# Antibody Fv design against a Methanomassiliicoccales helix-turn-helix domain protein

Target sequence: MEIEEVAKALSSDTRLKILRLLAEGEASAVHVYKVYNERFSDRRERATIYRELEVLFKCNFLVKTYKEESKEIVYRLAARSINLDLIQMTACAGP

Starting Fv, numbered sequentially along each chain: VH: QVQLQQSGPELVRPGVSVKISCKGSGYTLTDDIIHWVKQSHAESLEWIGVIWLDDGTKNYNQKFKDKATMTVDISSSTAYLELARLTSEDSAIYYCARNFDFTLIMAYWGQGTLVTVSS VL: DIVMTQTPKFLLVSAGDKVTITCKASQSIDDNVTWYQQKPGQSPKLLIYYASSRAAGVPDRFTGSGYGTDFTFTISTVQAEDLAVYFCQQYYGDPLTFGGGTKVEIK

The two are predicted to dock like this:
């Protein structure tokens, strides 16, 4: 991952809150939307949550899995951590 | 294959309401969405709003908030657009459109429903 | 509202010509642009999403590019069946908005 992509993804308060929710386990987009609005005072519209999930997915913070039994997509964190190398100006998934 | 079938054309007098249906076939996700779009003429497309098929959550373009009502029959996965107190300015083709994959992108479009308001 | 200013409004071209259409957004919308083709009597058809990704089954002659505010759609070698109105559309924010369209005619 490029450091610039990491910085852009983490520059949003909404995306940071979504990452906190997904740290507790995988969830569908609708579940993230509902839990976000239960837990945080800065309520977000459903379309906003879906857009932010897509940004996090495109930046490789999340992976998607199709659940056939429920016919839904669930998101989970792609990694526990990200290591920044300031000499090489790179970012990579940590352990 | 995803296909969207809309209800047939409407010819109505000013002041009445109409209700347009949009029913999809093919594989669907639990949280699929339907967009509604108005085409007044060949160069004028306007987004009316979006509705989620699983629970009826919706978001309107402010321009259409007092004109349009979107609903869904969850059991049949059919979306509806109701247009109130029609005037000649409401004469248009109305499209439904469905997202592809897990995005808000309008990928699959219905055939359109012509609404003609004549006095 | 995010305004999408699409130019030109009309193109009259010969088969084999290159067609170039531009859209300018009134604010940065990253790559959140779709391009649609609407042939006479038909519904819009998605050609391009994420500014440059072709939808399934779309021929290689259709391309898109851009990031931020300036977006370009190109038909490299126009064919007779490409007679249509073309629209850009942003999905970065609500309300979703369309460009004013470009009518492409083949002489």
């Amino acid at each position: 991952m490029e450091i610039e992509e990491v910085a852009k993804a983490l520059s949003s308060d909404t995306r940071l809150k979504i990452l906190r929710l997904l740290a507790e386990g995988e969830a569908s987009a609708v579940h993230v939307y509902k839990v976000y609005n239960e837990r945080f005072s800065d309520r977000r519209e459903r379309a906003t949550i879906y857009r932010e999930l897509e940004v996090l997915f495109k930046c490789n913070f999340l992976v998607k899995t199709y659940k056939e039994e429920s016919k839904e997509i669930v998101y989970r964190l792609a990694a526990r951590s990200i290591n920044l190398d300031l000499i090489q100006m790179t970012a990579c998934a940590g352990p | 294959q995803v296909q969207l079938q809309q209800s047939g054309p409407e010819l109505v007098r000013p002041g009445v309401s109409v209700k347009i249906s949009c029913k999809g076939s093919g594989y669907t996700l639990t949280d699929d969405i339907i967009h509604w779009v108005k085409q007044s003429h060949a160069e004028s497309l306007e987004w009316i709003g979006v509705i989620w098929l699983d629970d009826g959550t919706k978001n309107y373009n402010q321009k259409f908030k007092d004109k349009a009502t979107m609903t869904v029959d969850i059991s049949s996965s059919t979306a509806y657009l109701e247009l109130a107190r029609l005037t000649s300015e409401d004469s248009a083709i109305y499209y439904c459109a469905r997202n592809f994959d897990f995005t808000l992108i309008m990928a699959y479009w219905g055939q359109g429903t012509l609404v003609t308001v004549s006095s | 509202d995010i305004v999408m200013t699409q130019t030109p409004k009309f193109l009259l071209v010969s088969a084999g010509d290159k067609v170039t259409i531009t859209c300018k957004a009134s604010q940065s919308i990253d790559d959140n642009v779709t391009w649609y083709q609407q042939k006479p009597g038909q519904s819009p058809k998605l050609l391009i999403y994420y500014a440059s990704s072709r939808a399934a089954g779309v021929p290689d002659r259709f391309t898109g590019s851009g990031y931020g505010t300036d977006f370009t759609f190109t038909i490299s070698t126009v064919q007779a069946e490409d007679l249509a109105v073309y629209f850009c559309q942003q999905y970065y924010g609500d309300p979703l908005t369309f460009g004013g369209g470009t009518k492409v005619e083949i002489k």

Every structure and effect reported here was predicted by computation, not measured.

1. The first candidate carried light-chain Tyr92Asp, in CDR-L3, where the tyrosine hydrogen-bonded through its backbone to target Arg51. Predicted binding was essentially unchanged, and the starting design remained the running best. Aspartate made the same bond, as a main-chain contact allows, but formed no salt bridge with the arginine.

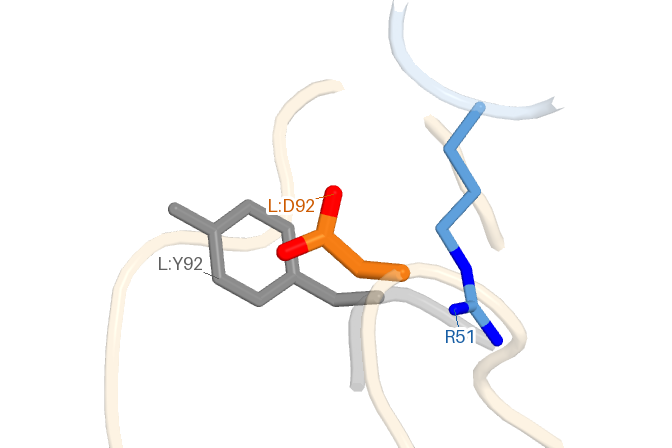
Light-chain Tyr92Asp beside target Arg51, with the old side chain in gray, the new one in orange and the target in blue. Here and below, any dashes link polar atoms that lie close in one sampled model; the discussion ignores those that don't recur across predictions.

2. Heavy-chain Asp101Asn removed the charge from a CDR-H3 residue that had no consistent contact with the target. The predicted effect was neutral, and the mutation was not kept. Asparagine also stayed clear of the target, which probably left the charge little to influence.

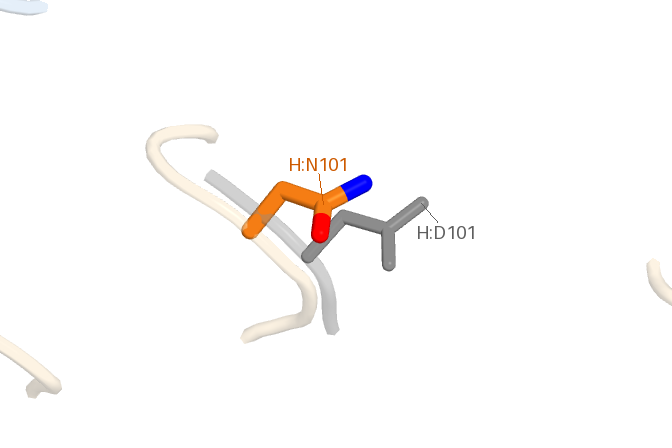
Heavy-chain Asp101Asn, with no target residue near enough to show.

3. Light-chain Tyr91Ser shortened a CDR-L3 residue whose backbone hydrogen-bonded to target Arg51. The mutation was predicted to stabilize the complex, and this candidate became the running best. Serine retained the bond, while the neighboring light-chain Tyr92 lost its own. The contacts did not explain the gain, though a smaller side chain may have let the loop settle more easily.

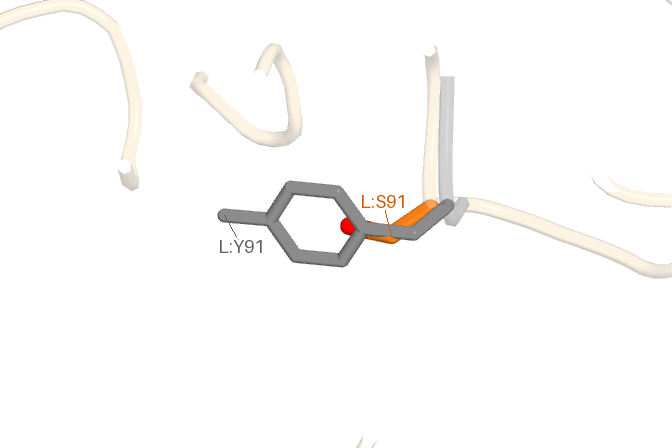
Light-chain Tyr91Ser, with no target residue within drawing range.

4. Heavy-chain Asp54Asn was combined with light-chain Tyr92Asn/Gly93Ala. The aspartate, in CDR-H2, had formed a salt bridge with target Arg46, and both light-chain residues had grazed target Arg51. This candidate was a much poorer predicted binder and was dropped. Asn54 only brushed Arg46, although heavy-chain Thr57 gained a hydrogen bond to it, and the light-chain contacts stayed marginal. The lost charge pair was a plausible cause, but its share could not be separated from the other mutations.

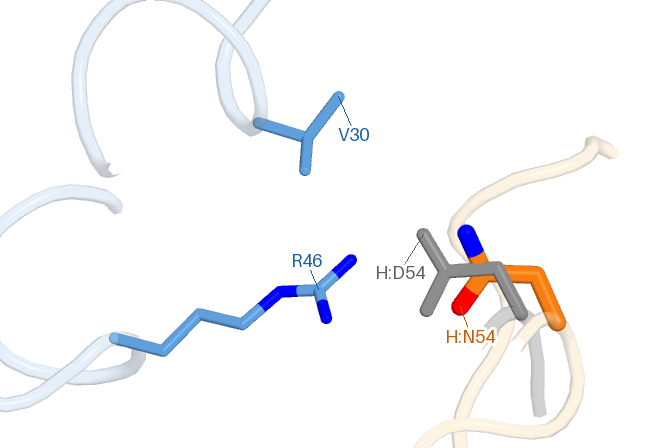
Heavy-chain Asp54Asn with target Val30 and Arg46.

5. Light-chain Tyr92Asp was tried again, now beside Ser91, where the tyrosine only skimmed target Arg51. The computed effect was negligible, and the running best stood. Aspartate was just as peripheral, suggesting that an acid merely placed near this arginine offered no advantage.

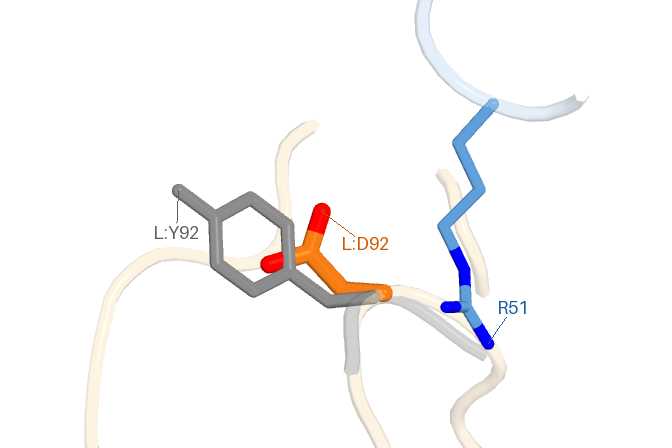
Light-chain Tyr92Asp in the Ser91 background, with target Arg51.

6. The next candidate carried heavy-chain Lys58Thr/Asp101Asn/Phe102Asn. Lys58, in CDR-H2, had no lasting target contact; in CDR-H3, Asp101 lightly touched target Lys64 and Phe102 rested against target Ile73. The set was predicted to stabilize the complex greatly and gave the new running best. Asn102 lay against target Tyr50 and Ile73 and hydrogen-bonded to target Tyr75, Asn101 made a backbone hydrogen bond to Lys64, and Thr58 stayed off the interface. Light-chain Tyr92 regained its bond to target Arg51, while heavy-chain Leu104 left target Ala47 and light-chain Tyr67 lost a hydrogen bond to target Lys8. A compact amide may have suited the tyrosine-lined site by both packing and hydrogen bonding, but the gain belonged to the whole set.

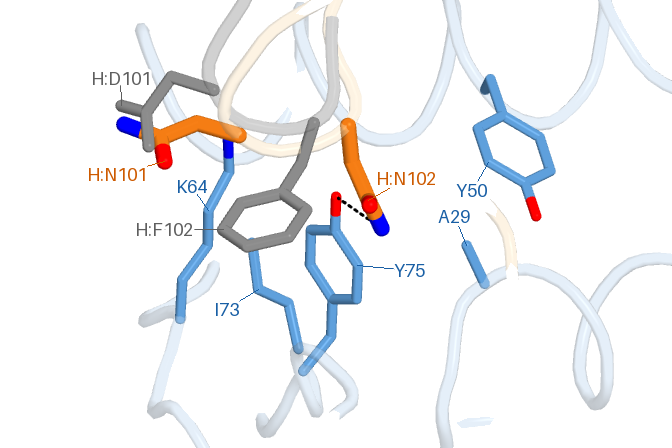
Heavy-chain Asp101Asn/Phe102Asn with target Ala29, Tyr50, Lys64, Ile73 and Tyr75.

7. Heavy-chain Trp52Tyr was joined by light-chain Asp31Glu/Leu96Val. The CDR-H2 tryptophan had covered target Arg46, Ala47 and Tyr50, the CDR-L1 aspartate had paired with target Lys58, and the CDR-L3 leucine had brushed target Arg51. The predicted effect was strongly negative, so none was kept. The Fv bound in a different pose: Tyr52 contacted target Glu45 and Arg46, hydrogen-bonding to Glu45 and the Ala47 backbone, Glu31 paired with Arg51 instead of Lys58, and Val96 lost contact. The broad ring or the shorter acid may have helped fix the original orientation, though neither was tested alone.

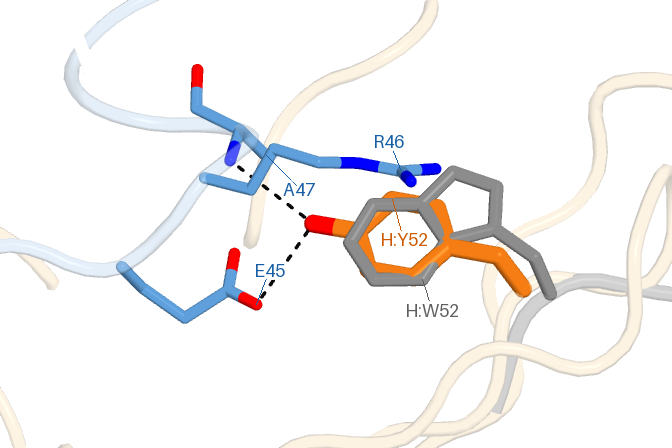
Heavy-chain Trp52Tyr with target Glu45, Arg46 and Ala47, the old binder superimposed on the new pose.

8. Heavy-chain Asp54Trp put a large aromatic group in place of the acid paired with target Arg46. It was computed to be unfavorable and was discarded. Tryptophan found no stable contact with the target. Heavy-chain Asp31 gained contact with target Val30 and light-chain Tyr67 hydrogen-bonded to target Lys8, but these apparently did not make up for the salt bridge.

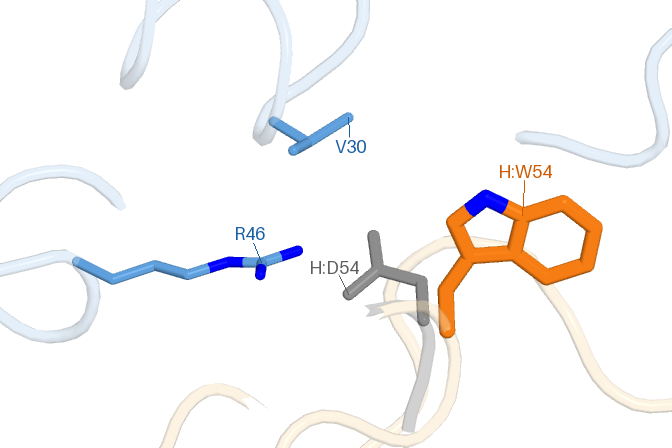
Heavy-chain Asp54Trp with target Val30 and Arg46.

9. Heavy-chain Asn102Gly removed the side chain that met target Tyr50 and Ile73 and hydrogen-bonded to Tyr75. The result was a poorer predicted binder, and asparagine stayed. Glycine hardly reached those residues. Heavy-chain Thr103 and Leu104 picked up target Glu54 and Ala47, respectively, while light-chain Tyr50 stopped packing against Glu54 and light-chain Tyr92 lost its bond to target Arg51. The amide probably filled the site and steadied the surrounding loops in a way flexible glycine could not.

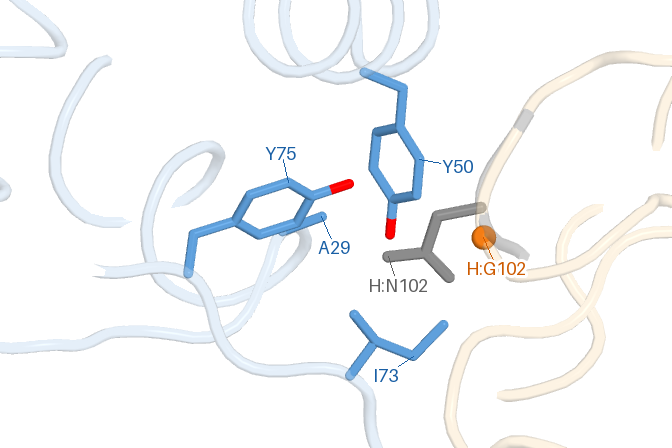
Heavy-chain Asn102Gly with target Ala29, Tyr50, Ile73 and Tyr75.

10. Heavy-chain Asp54Pro replaced the salt-bridge partner of target Arg46 with a rigid, uncharged residue. It was predicted to destabilize the complex and was not retained. Proline only grazed Arg46, and heavy-chain Thr57 lost its packing there, although heavy-chain Leu53 gained a backbone hydrogen bond to Arg46 and heavy-chain Ile33 met target Tyr50. Asparagine, tryptophan and proline all lacked the negative charge, making it the likeliest common explanation.

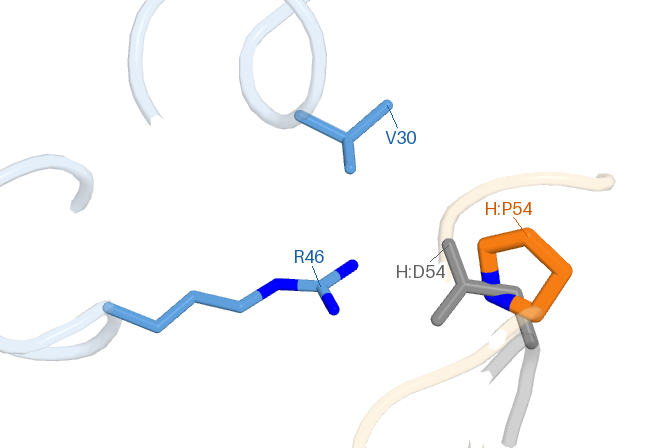
Heavy-chain Asp54Pro with target Val30 and Arg46.

11. Light-chain Ser91Arg introduced a long, basic side chain where the serine backbone bonded to target Arg51. The predicted effect was negative, and serine was kept. The backbone hydrogen bonds from light-chain positions 91 and 92 both disappeared. Since serine had also outperformed tyrosine, bulk seemed unwelcome here, and repulsion from Arg51 may have added to the cost.

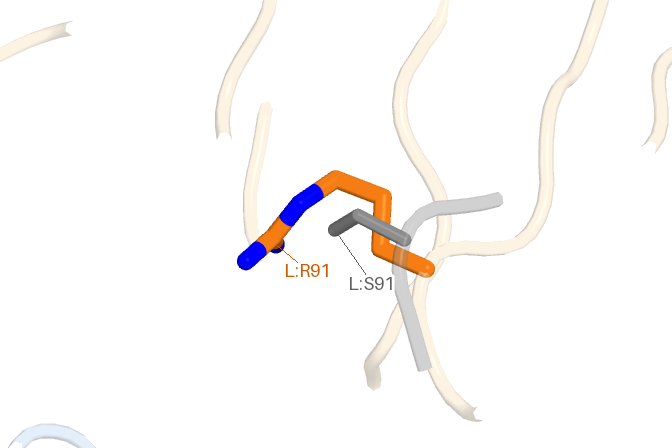
Light-chain Ser91Arg, with no target residue close enough to appear.

12. Light-chain Leu96Gln made a CDR-L3 residue polar at a point of slight contact with target Arg51. This candidate was a better predicted binder and took over as the running best. Glutamine itself remained at the margin of Arg51, but heavy-chain Asn101 now lay against target Ile73 and heavy-chain Leu104 regained target Ala47. The benefit was probably indirect, perhaps through the seating of CDR-H3 against the light chain.

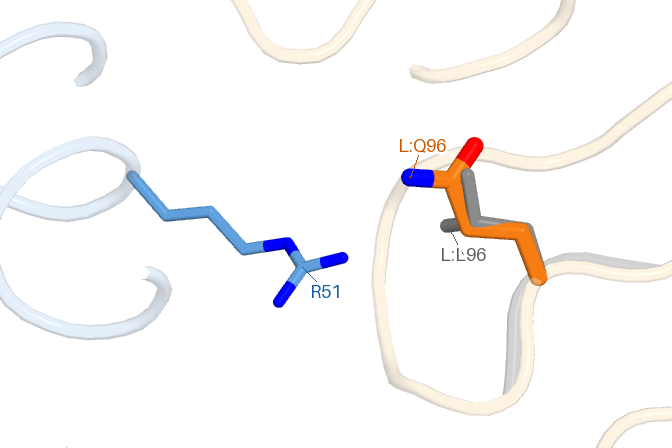
Light-chain Leu96Gln with target Arg51.

13. Heavy-chain Leu29Val/Asp31Glu, in CDR-H1, came with light-chain Tyr50Phe, in CDR-L2. Leu29 had leaned on target Tyr66, Glu72 and Ile73, and Asp31 had touched and hydrogen-bonded to target Tyr50. The light-chain tyrosine had spanned target Glu54 and Lys58, hydrogen-bonding to Glu54. Predicted binding stayed about level, and the set was not adopted. Glu31 kept the old contacts, added a salt bridge to target Arg46 and reached target Val30, bonding to its backbone. Val29 retained only Ile73, which heavy-chain Asn101 lost, and Phe50 kept the packing without the hydrogen bond. Gains and losses may have canceled.

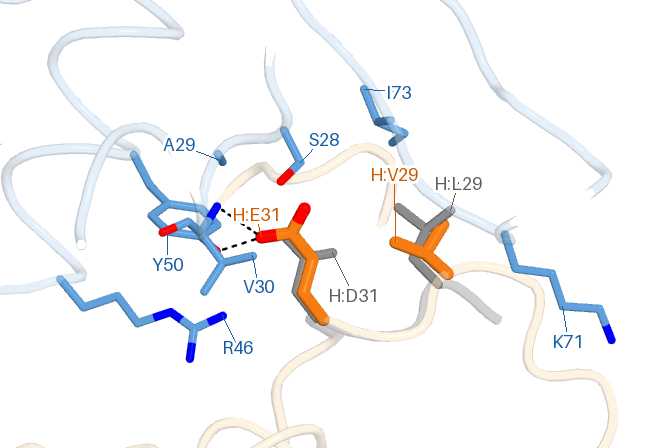
Heavy-chain Leu29Val/Asp31Glu with target Ser28, Ala29, Val30, Arg46, Tyr50, Lys71 and Ile73.

14. Light-chain Tyr50Ile exchanged the ring lying over target Glu54 and Lys58 for a branched aliphatic group. The mutation was computed to be unfavorable and was set aside. Isoleucine touched only Lys58, while heavy-chain Thr103 gained contact with Glu54. Heavy-chain Asn101 also lost target Ile73, and heavy-chain Asn102 lost its bond to target Tyr75. Offering neither a flat ring nor a hydroxyl, isoleucine may have fitted this charged patch poorly and disturbed CDR-H3.

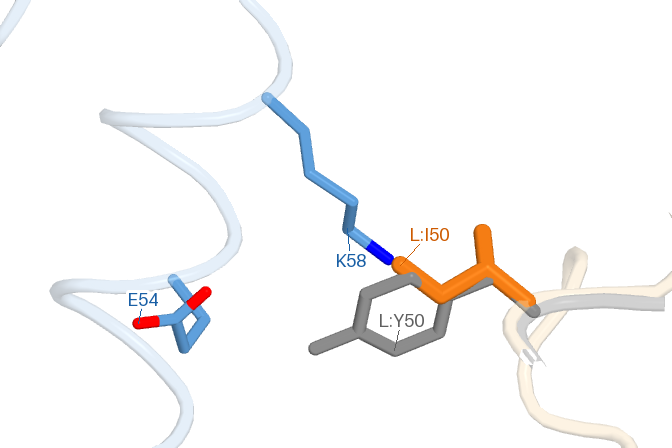
Light-chain Tyr50Ile with target Glu54 and Lys58.

15. Heavy-chain Asn101Asp restored the original acid at a residue that now touched target Ile73 and bonded through its backbone to target Lys64. The predicted effect was neutral, so asparagine remained. Aspartate kept both contacts. With the exchange neutral in both directions, the large gain in candidate 6 more likely came from heavy-chain position 102 or 58, with the direct contacts pointing to 102.

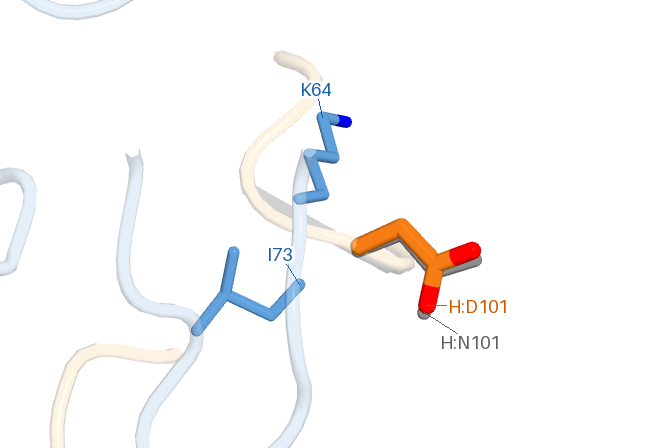
Heavy-chain Asn101Asp with target Lys64 and Ile73.

16. Heavy-chain Leu104Met lengthened a CDR-H3 side chain that sat against target Ala47 and Arg51. The candidate was a comparable predicted binder and did not displace the running best. Methionine preserved both contacts and also reached target Tyr50. Either hydrophobic side chain seemed able to cover this stretch of helix.

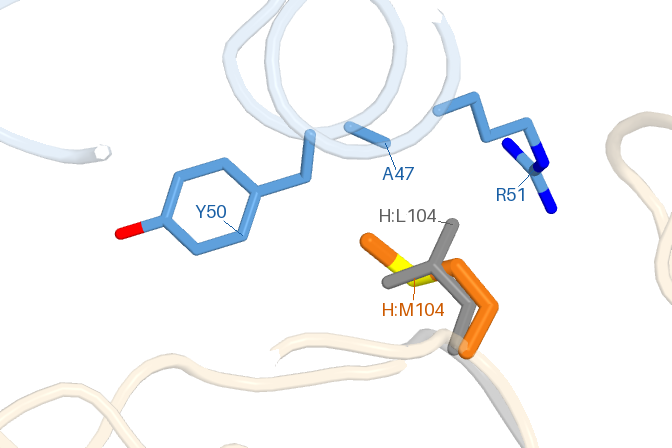
Heavy-chain Leu104Met with target Ala47, Tyr50 and Arg51.

17. Heavy-chain Asp31Phe was paired with light-chain Tyr50Arg/Tyr92Phe. The aspartate had hydrogen-bonded to target Tyr50, light-chain Tyr50 had engaged target Glu54 and Lys58, and the Tyr92 backbone had bonded to target Arg51. The combination was predicted to destabilize the complex severely and was rejected. Phe31 still touched target Tyr50 but without the hydrogen bond, Arg50 lost contact, and Phe92 kept its backbone bond. Heavy-chain Leu29 lost target Glu72 and Ile73, and heavy-chain Thr30 lost its main-chain pairing with target Lys71, while heavy-chain Asn102 and Leu104 added contacts to target Tyr50. A loosened CDR-H1 and repulsion between Arg50 and Lys58 were both possible causes.

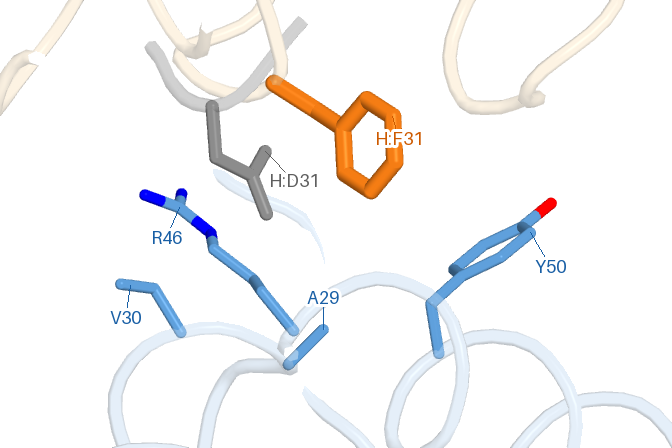
Heavy-chain Asp31Phe with target Ala29, Val30, Arg46 and Tyr50.

18. Light-chain Tyr50Ser reduced the residue spanning target Glu54 and Lys58 to a small hydroxyl side chain. Computed binding hardly changed, and tyrosine was retained. Serine gave up the packing and the bond to Glu54 but hydrogen-bonded to Lys58. The ring was therefore dispensable, perhaps because a polar contact could stand in for it.

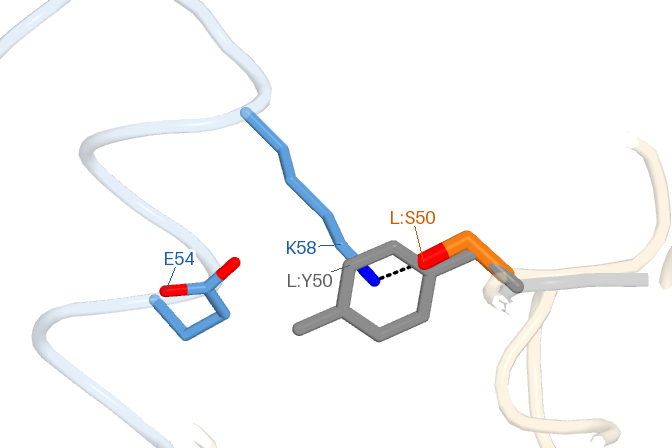
Light-chain Tyr50Ser with target Glu54 and Lys58.

Candidate 12 was the best design overall, carrying heavy-chain Lys58Thr/Asp101Asn/Phe102Asn and light-chain Tyr91Ser/Leu96Gln. It was a far better predicted binder than the start, with a confidently modelled interface.

Final Fv: VH: QVQLQQSGPELVRPGVSVKISCKGSGYTLTDDIIHWVKQSHAESLEWIGVIWLDDGTTNYNQKFKDKATMTVDISSSTAYLELARLTSEDSAIYYCARNFNNTLIMAYWGQGTLVTVSS VL: DIVMTQTPKFLLVSAGDKVTITCKASQSIDDNVTWYQQKPGQSPKLLIYYASSRAAGVPDRFTGSGYGTDFTFTISTVQAEDLAVYFCQQSYGDPQTFGGGTKVEIK

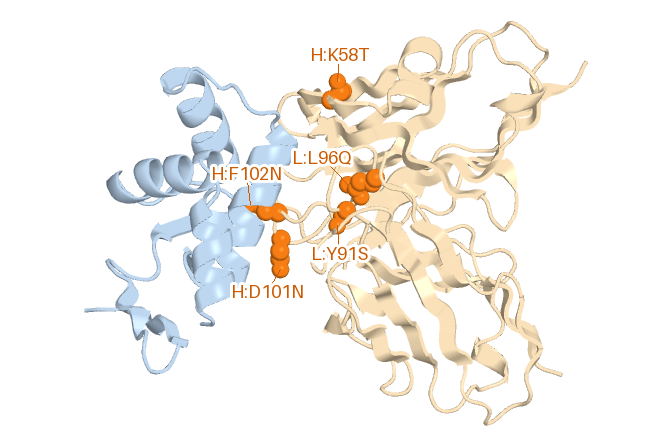
The final complex, with the target in pale blue, the binder in pale orange and the side chains that differ from the start as orange spheres.

The predictions favored acids that actually reached the target's basic residues. Heavy-chain Asp54 against target Arg46 was the best supported. Heavy-chain Asp55 shared that arginine, and light-chain Asp30, Asp31 and Asp94 paired with target Lys8, Lys58 and Arg51, respectively, though none of these was tested alone.

At target Tyr50, Ile73 and Tyr75, they favored a compact side chain able to pack and hydrogen-bond, as heavy-chain Asn102 did. Heavy-chain Trp52 and a leucine or methionine at heavy-chain 104 covered the adjoining helix, while heavy-chain Leu29 and Thr30 held the target strands around Tyr66 and Lys71. Heavy-chain 31 hydrogen-bonded to target Tyr50 as either acid, and heavy-chain 101 accepted aspartate or asparagine. In the light chain, the predictions preferred small serine at 91 and polar glutamine at 96. Position 50 tolerated serine as well as tyrosine, and phenylalanine within a combination.

The changes to avoid, by prediction, were removing the acid at heavy-chain 54, glycine at heavy-chain 102, bulky or basic residues at light-chain 91, and isoleucine at light-chain 50. Tyrosine at heavy-chain 52, phenylalanine at heavy-chain 31 and arginine at light-chain 50 remained suspect, having appeared only in strongly unfavorable combinations.